Engineer: The target is a DUF4136 domain-containing protein from Gemmatimonadota: MSARPAARTALLLVTLAAGCKPYTPRPYFPPVTGAARAEIFLDVPTATTVLSEILSADSFPVSRVERRDGYIETEWFDATAKSPTGARRLGPEVVRVRAWIDPSRRGHSWITVEPAYRPLADPALDPRDLDVQVPPDHAVGKRMTEIVTELAKLYQPISTN

The starting design is a 91-residue minibinder: DEEMDELLREYQEYLGRKMGRDAYNLIRIIRLYVREVYEDPSEYNLYVLSYYAGRAMRLYEALKGRLSREDREVFKEFYRRVMGILERFSQ

Predicted starting complex, target first:
Amino acid sequence: MSARPAARTALLLVTLAAGCKPYTPRPYFPPVTGAARAEIFLDVPTATTVLSEILSADSFPVSRVERRDGYIETEWFDATAKSPTGARRLGPEVVRVRAWIDPSRRGHSWITVEPAYRPLADPALDPRDLDVQVPPDHAVGKRMTEIVTELAKLYQPISTN
Amino acid sequence: DEEMDELLREYQEYLGRKMGRDAYNLIRIIRLYVREVYEDPSEYNLYVLSYYAGRAMRLYEALKGRLSREDREVFKEFYRRVMGILERFSQ
């Protein structure tokens, strides 16, 4: 006969409790000025998966992937070692990569990849407002530009008449 | 469309205060694509507006437990207006 009613009730209660925890939605603030950007012939969930896999394969510490809403973020990491760090988050040696994947035309996405650091601390400002693009010759920034460029070549947008 | 855009700006400011910075920014993007749809109801503009409307609903679902009944109704009214625009121009 049927499963124990108490066991089903307990499972439902655990599920409801887990569903009540705070949810951190994808950020909708604009990327820092200068973030690498391209249109590619992949839809949002697929582009998100592909980009996250490339970043992970290249040893970046991806910590969050939102396929449906199109978002990827890494931990703050030491730019040379690519290892997460909880230490001081000032200067270009400690960076965080974020990517936004947004709808373009059917089957296409805009990808925007932001390698950011904090040049200074200011307790009067929202921490996000302290983020700026890494310097132009920064290794992580160059790598993000290379990834975006390669994806744009591999998944070229369909020509329209 | 100026009247609709001004109404949506009021929603943006109100829901931004109640739902946070991400709602403010997301509704700003929706306003942009509403203007685009009014100027040119192409398949592209309707597709993108519809996509962002879905994102707004998912954001709302994530936050609704922290909203009053009145604030939930304001969001639902906002959402209904956006869906109405999509329906009007998809015919």

Where do they meet?

Analyst: Binder helices 2 and 3 face the target's proline-rich loop from Pro22 to Pro30, its stretch from Ile101 to Arg106, and nearby residues including Arg68, Asp69, Asp126 and Asp129. All structures and binding effects here are model predictions, with no experiment behind them.

Engineer: What does Y52L, in helix 3, do to the starting design?

Analyst: Predicted affinity decreases sharply. The binder's Tyr52 rests against target Pro103, while leucine finds no lasting partner. Aromatic faces suit proline rings, which probably explains why a smaller aliphatic group is a poor substitute.

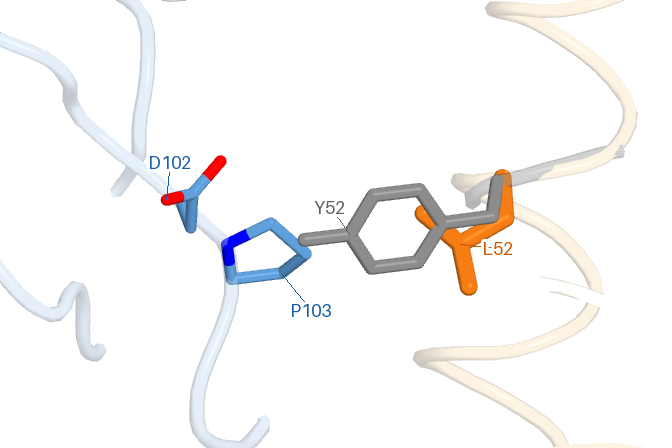
Y52L near target Asp102 and Pro103, with the old side chain gray, the new one orange and target residues blue. In every panel, a dashed line is a polar contact in that particular model; only those that persist from model to model count as bonds in the text.

Engineer: And Y47Q, on the same helix?

Analyst: The modelled interaction gets much weaker. Tyr47 lies against target Arg105 and Arg106, and with glutamine the binder cannot be placed reliably. Losing a broad ring that supports those long side chains is a plausible cause.

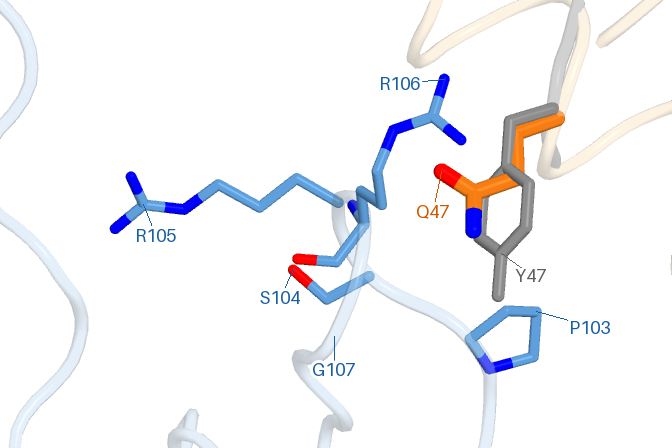
Y47Q overlaid on the earlier design's pose, beside target Ser104, Arg105 and Arg106.

Engineer: What about L32E in helix 2?

Analyst: Predicted affinity increases, and this candidate becomes the baseline. Neither leucine nor glutamate holds a contact with the target. Elsewhere, binder Leu59 shifts from target Pro25 to Thr24, and binder Ala62 leaves target Tyr23. These changes do not clearly explain the gain.

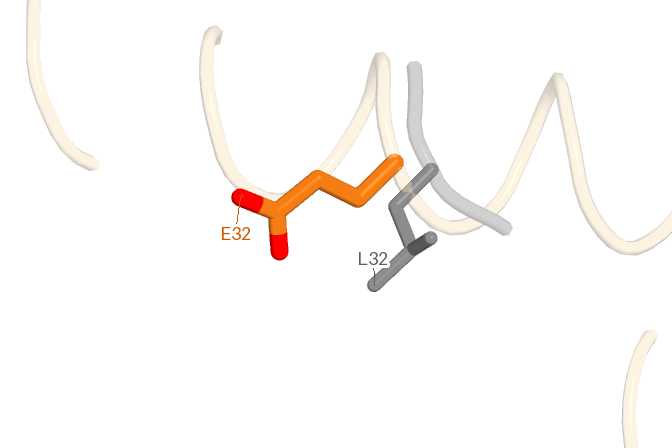
L32E, with no target residue near enough to draw.

Engineer: With Glu32 in place, how does I27L fare?

Analyst: The modelled interaction is essentially unchanged, so Ile27 stays. This helix 2 position makes no persistent target contact with either of these similar hydrophobic residues.

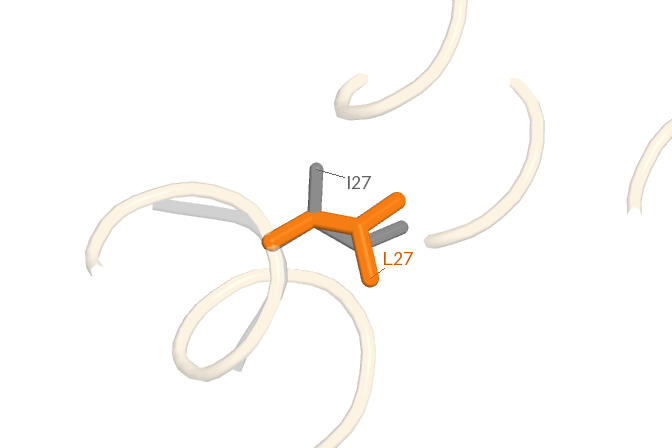
I27L, with no target residue within drawing range.

Engineer: What happens with R55K in helix 3?

Analyst: There is a large decrease in predicted affinity. Arg55, despite the target's positive Arg26 nearby, lies against target Tyr28, forms a salt bridge with Asp102 and hydrogen-bonds to the backbone of Asp69 and Ile101. Lysine keeps Tyr28 but trades that polar network for a salt bridge with Asp69. Binder Tyr47 also loses target Arg105 and Arg106. Charge alone seems insufficient: arginine's flat guanidinium can donate hydrogen bonds in more directions across this site.

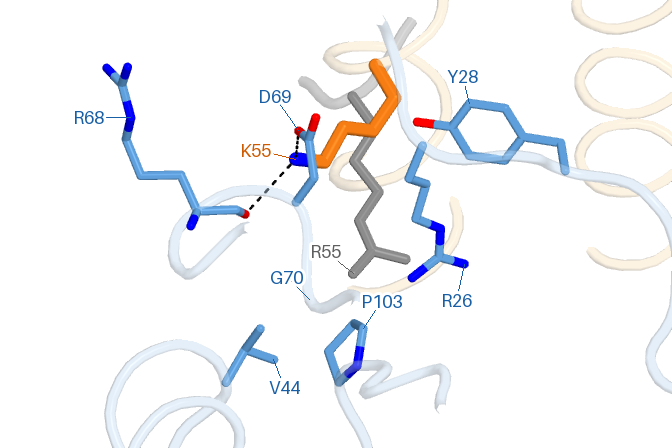
R55K among target Arg26, Tyr28, Asp69 and Pro103.

Engineer: How about Y47W/V48S/R58Y, all in helix 3?

Analyst: The modelled interaction becomes far weaker, with no dependable binding arrangement. In the baseline, Tyr47 covers target Ser104 through Arg106, Val48 grazes Pro103 and Ser104, and Arg58 pairs with Asp69. Extra bulk, a lost hydrophobic group and a lost charge could each contribute.

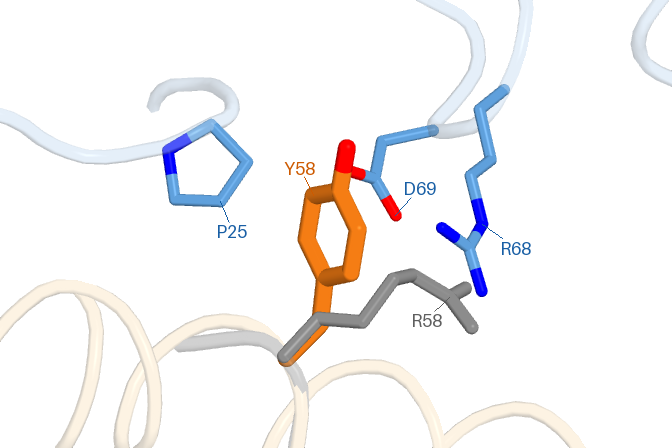
R58Y superimposed on the earlier design's pose, near target Pro25, Arg68 and Asp69.

Engineer: And R28F/R58Y/R66L, across helices 2 and 3?

Analyst: Predicted affinity decreases greatly. Tyr58 lies against target Arg68 and Asp69 but cannot reproduce Arg58's salt bridge. Phe28 loses the binder arginine's glancing contact with target Tyr28 and Pro30, and Leu66 gives up Arg66's contact with target Pro22. The missing salt bridge is a suspect, though this candidate cannot isolate it.

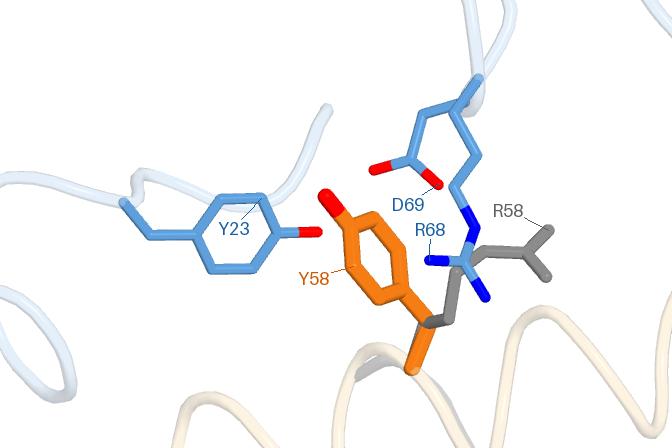
R58Y beside target Tyr23, Arg68 and Asp69.

Engineer: What does R66Q do alone?

Analyst: It leaves predicted affinity about level, and the baseline stands. Arg66 rests on target Pro22, whereas glutamine only brushes it. Neither the charge nor close contact appears essential there.

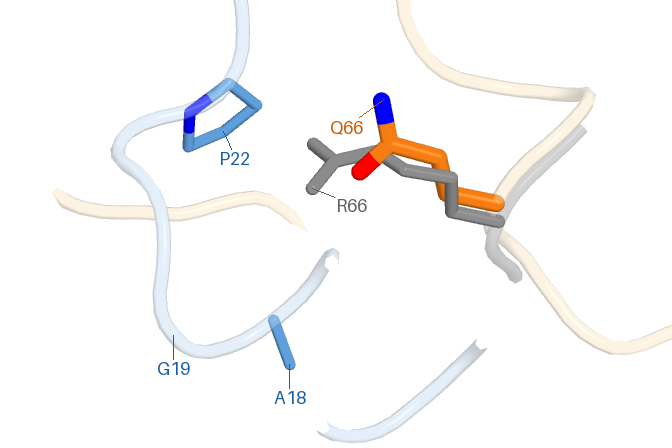
R66Q near target Ala18, Gly19 and Pro22.

Engineer: Where does R21H/D22A/R55Y lead?

Analyst: To a much weaker modelled interaction, with the binder's placement uncertain. Arg21 normally forms salt bridges with target Asp126 and Asp129, while Asp22 hydrogen-bonds to target Thr24 and the Tyr28 backbone. Mostly neutral histidine and nonpolar alanine are ill suited to those roles, and tyrosine cannot copy Arg55's network. Their separate costs are unknown.

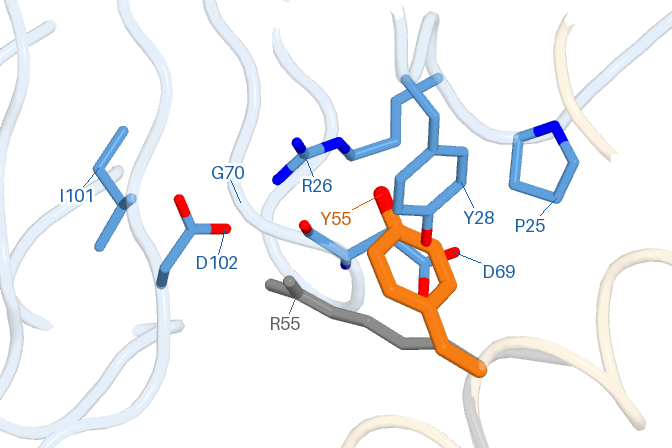
R55Y laid onto the earlier design's pose, among target Arg26, Tyr28, Asp69, Ile101 and Asp102.

Engineer: What is the effect of Y47F?

Analyst: Predicted affinity decreases steeply. Phenylalanine still meets target Arg105 and Arg106 but loses Ser104, and binder Leu59 and Ala62 settle against Pro25. So a ring alone does not suffice. The hydroxyl seems to matter, although no hydrogen bond from it is evident, leaving the size of the loss unexplained.

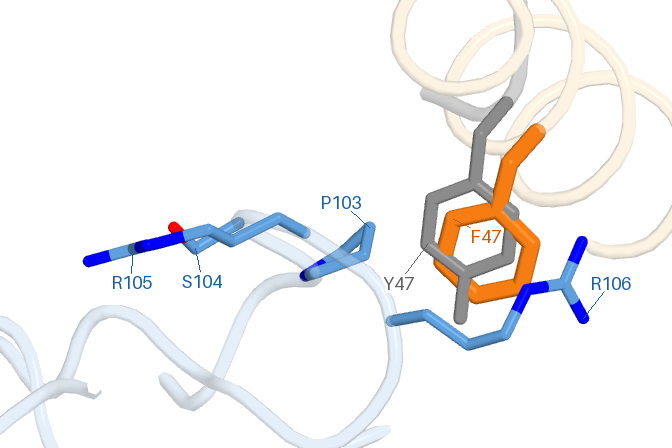
Y47F next to target Ser104, Arg105 and Arg106.

Engineer: And R66M?

Analyst: The modelled interaction holds roughly steady, so Arg66 remains. Methionine preserves the contact with target Pro22, and binder Leu63 joins in, without a clear benefit. As with glutamine, charge looks dispensable here.

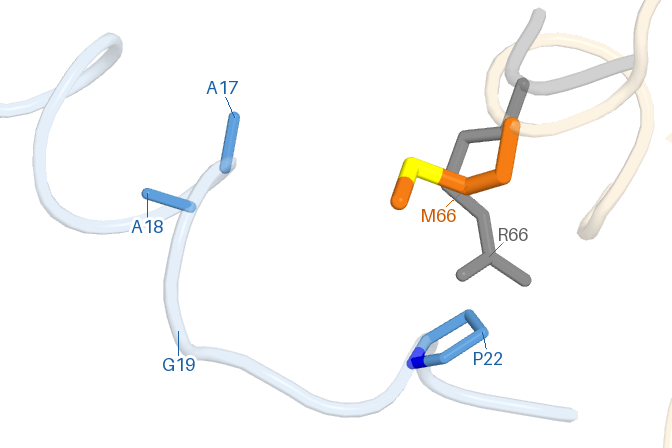
R66M beside target Ala18, Gly19 and Pro22.

Engineer: How does D22I, in helix 2, turn out?

Analyst: The modelled interaction gets substantially weaker, and no reliable complex emerges. Asp22 sits against target Pro27 while hydrogen-bonding to Thr24 and the Tyr28 backbone. Isoleucine's side chain cannot accept hydrogen bonds, so it probably leaves this loop unanchored.

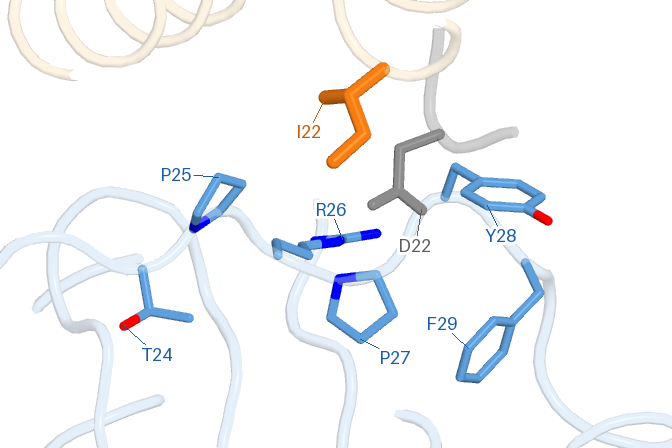
D22I beside the target loop from Thr24 to Phe29.

Engineer: What about D1M/R9K/E32L, at the N-terminus and in helices 1 and 2?

Analyst: Predicted affinity decreases by a wide margin. None of these positions has a stable target contact before or after, though binder Leu59 returns from target Thr24 to Pro25. Undoing L32E may contribute, but the other mutations are not separated from it, and the contacts do not account for the loss.

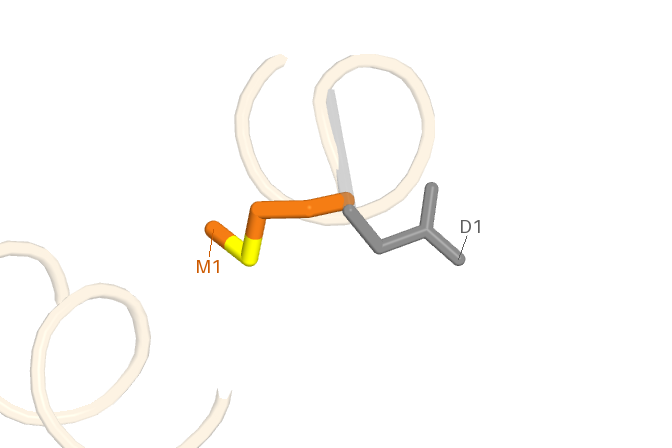
D1M, with no target residue close enough to show.

Engineer: And N25Y/Y44D/R69E, in helices 2, 3 and 4?

Analyst: The modelled interaction gets stronger, and all three mutations enter the baseline. Binder Tyr25 keeps asparagine's contacts with target Tyr28 and Phe29 and extends to Pro30, a ring-rich patch suited to an aromatic residue. Binder Asp44 loses target Ser104 but stays against Arg105, whose charge may favor it. Binder position 69 remains without a regular partner.

Meanwhile, binder Val48 settles onto target Pro103 and Ser104, Ala62 gains Pro25, and Glu43 loses its salt bridge with Arg106. The credit cannot be assigned to any one mutation.

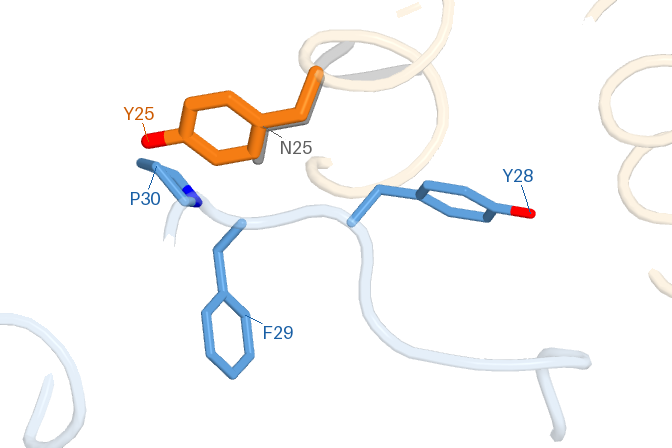
N25Y alongside target Tyr28, Phe29 and Pro30.

Engineer: On that baseline, what does R21K do?

Analyst: Predicted affinity is about the same, and Arg21 is retained. Arginine bridges to target Asp126 and Asp129, while lysine reaches only Asp126. A positive charge may be enough at this acidic patch.

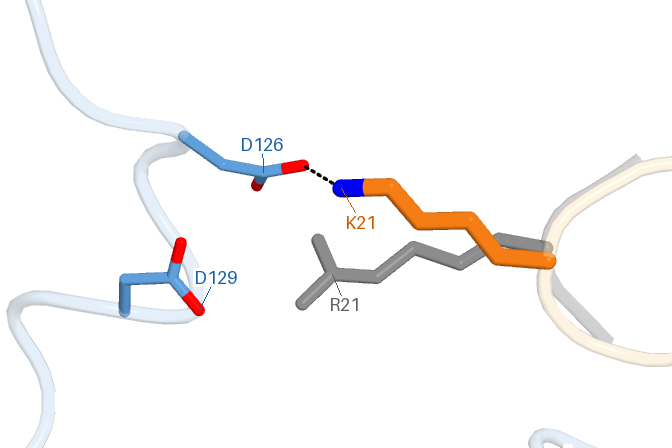
R21K near target Asp126 and Asp129.

Engineer: Which design comes out best overall?

Analyst: The one carrying N25Y/L32E/Y44D/R69E, with a confidently modelled interface and far higher predicted affinity than the start: DEEMDELLREYQEYLGRKMGRDAYYLIRIIREYVREVYEDPSEDNLYVLSYYAGRAMRLYEALKGRLSEEDREVFKEFYRRVMGILERFSQ

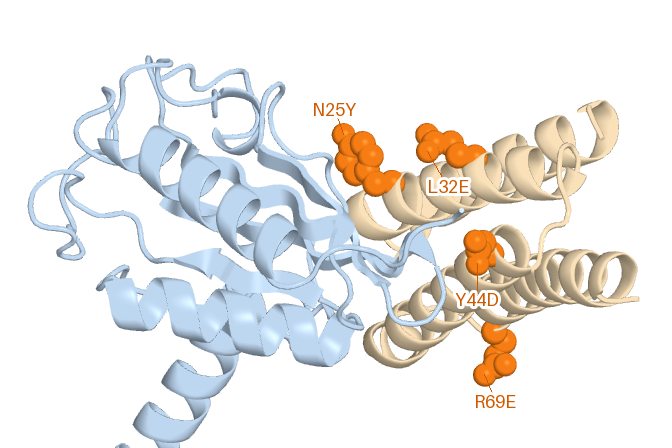
The final complex, with the target pale blue, the binder pale orange and side chains that differ from the start as orange spheres.

Engineer: So what does this target want from a binder?

Analyst: The predictions favor arginine at binder position 55, linking target Asp102 and nearby backbone, and aspartate at 22, hydrogen-bonding to the proline-rich loop. They favor tyrosine at 47 against target Arg105 and Arg106, and at 52 against Pro103, where the final design also hydrogen-bonds to Asp102.

Binder Tyr25, Asp44 and Glu69 are supported only as a group, and Glu32 helps for unclear reasons. Arg58 looks worth keeping opposite target Asp69, though it changes only in combinations. Position 21 accepts arginine or lysine, and 66 tolerates glutamine or methionine.

The changes to avoid are those that strip polar groups or rings from the main contacts, along with even the conservative-looking R55K and Y47F.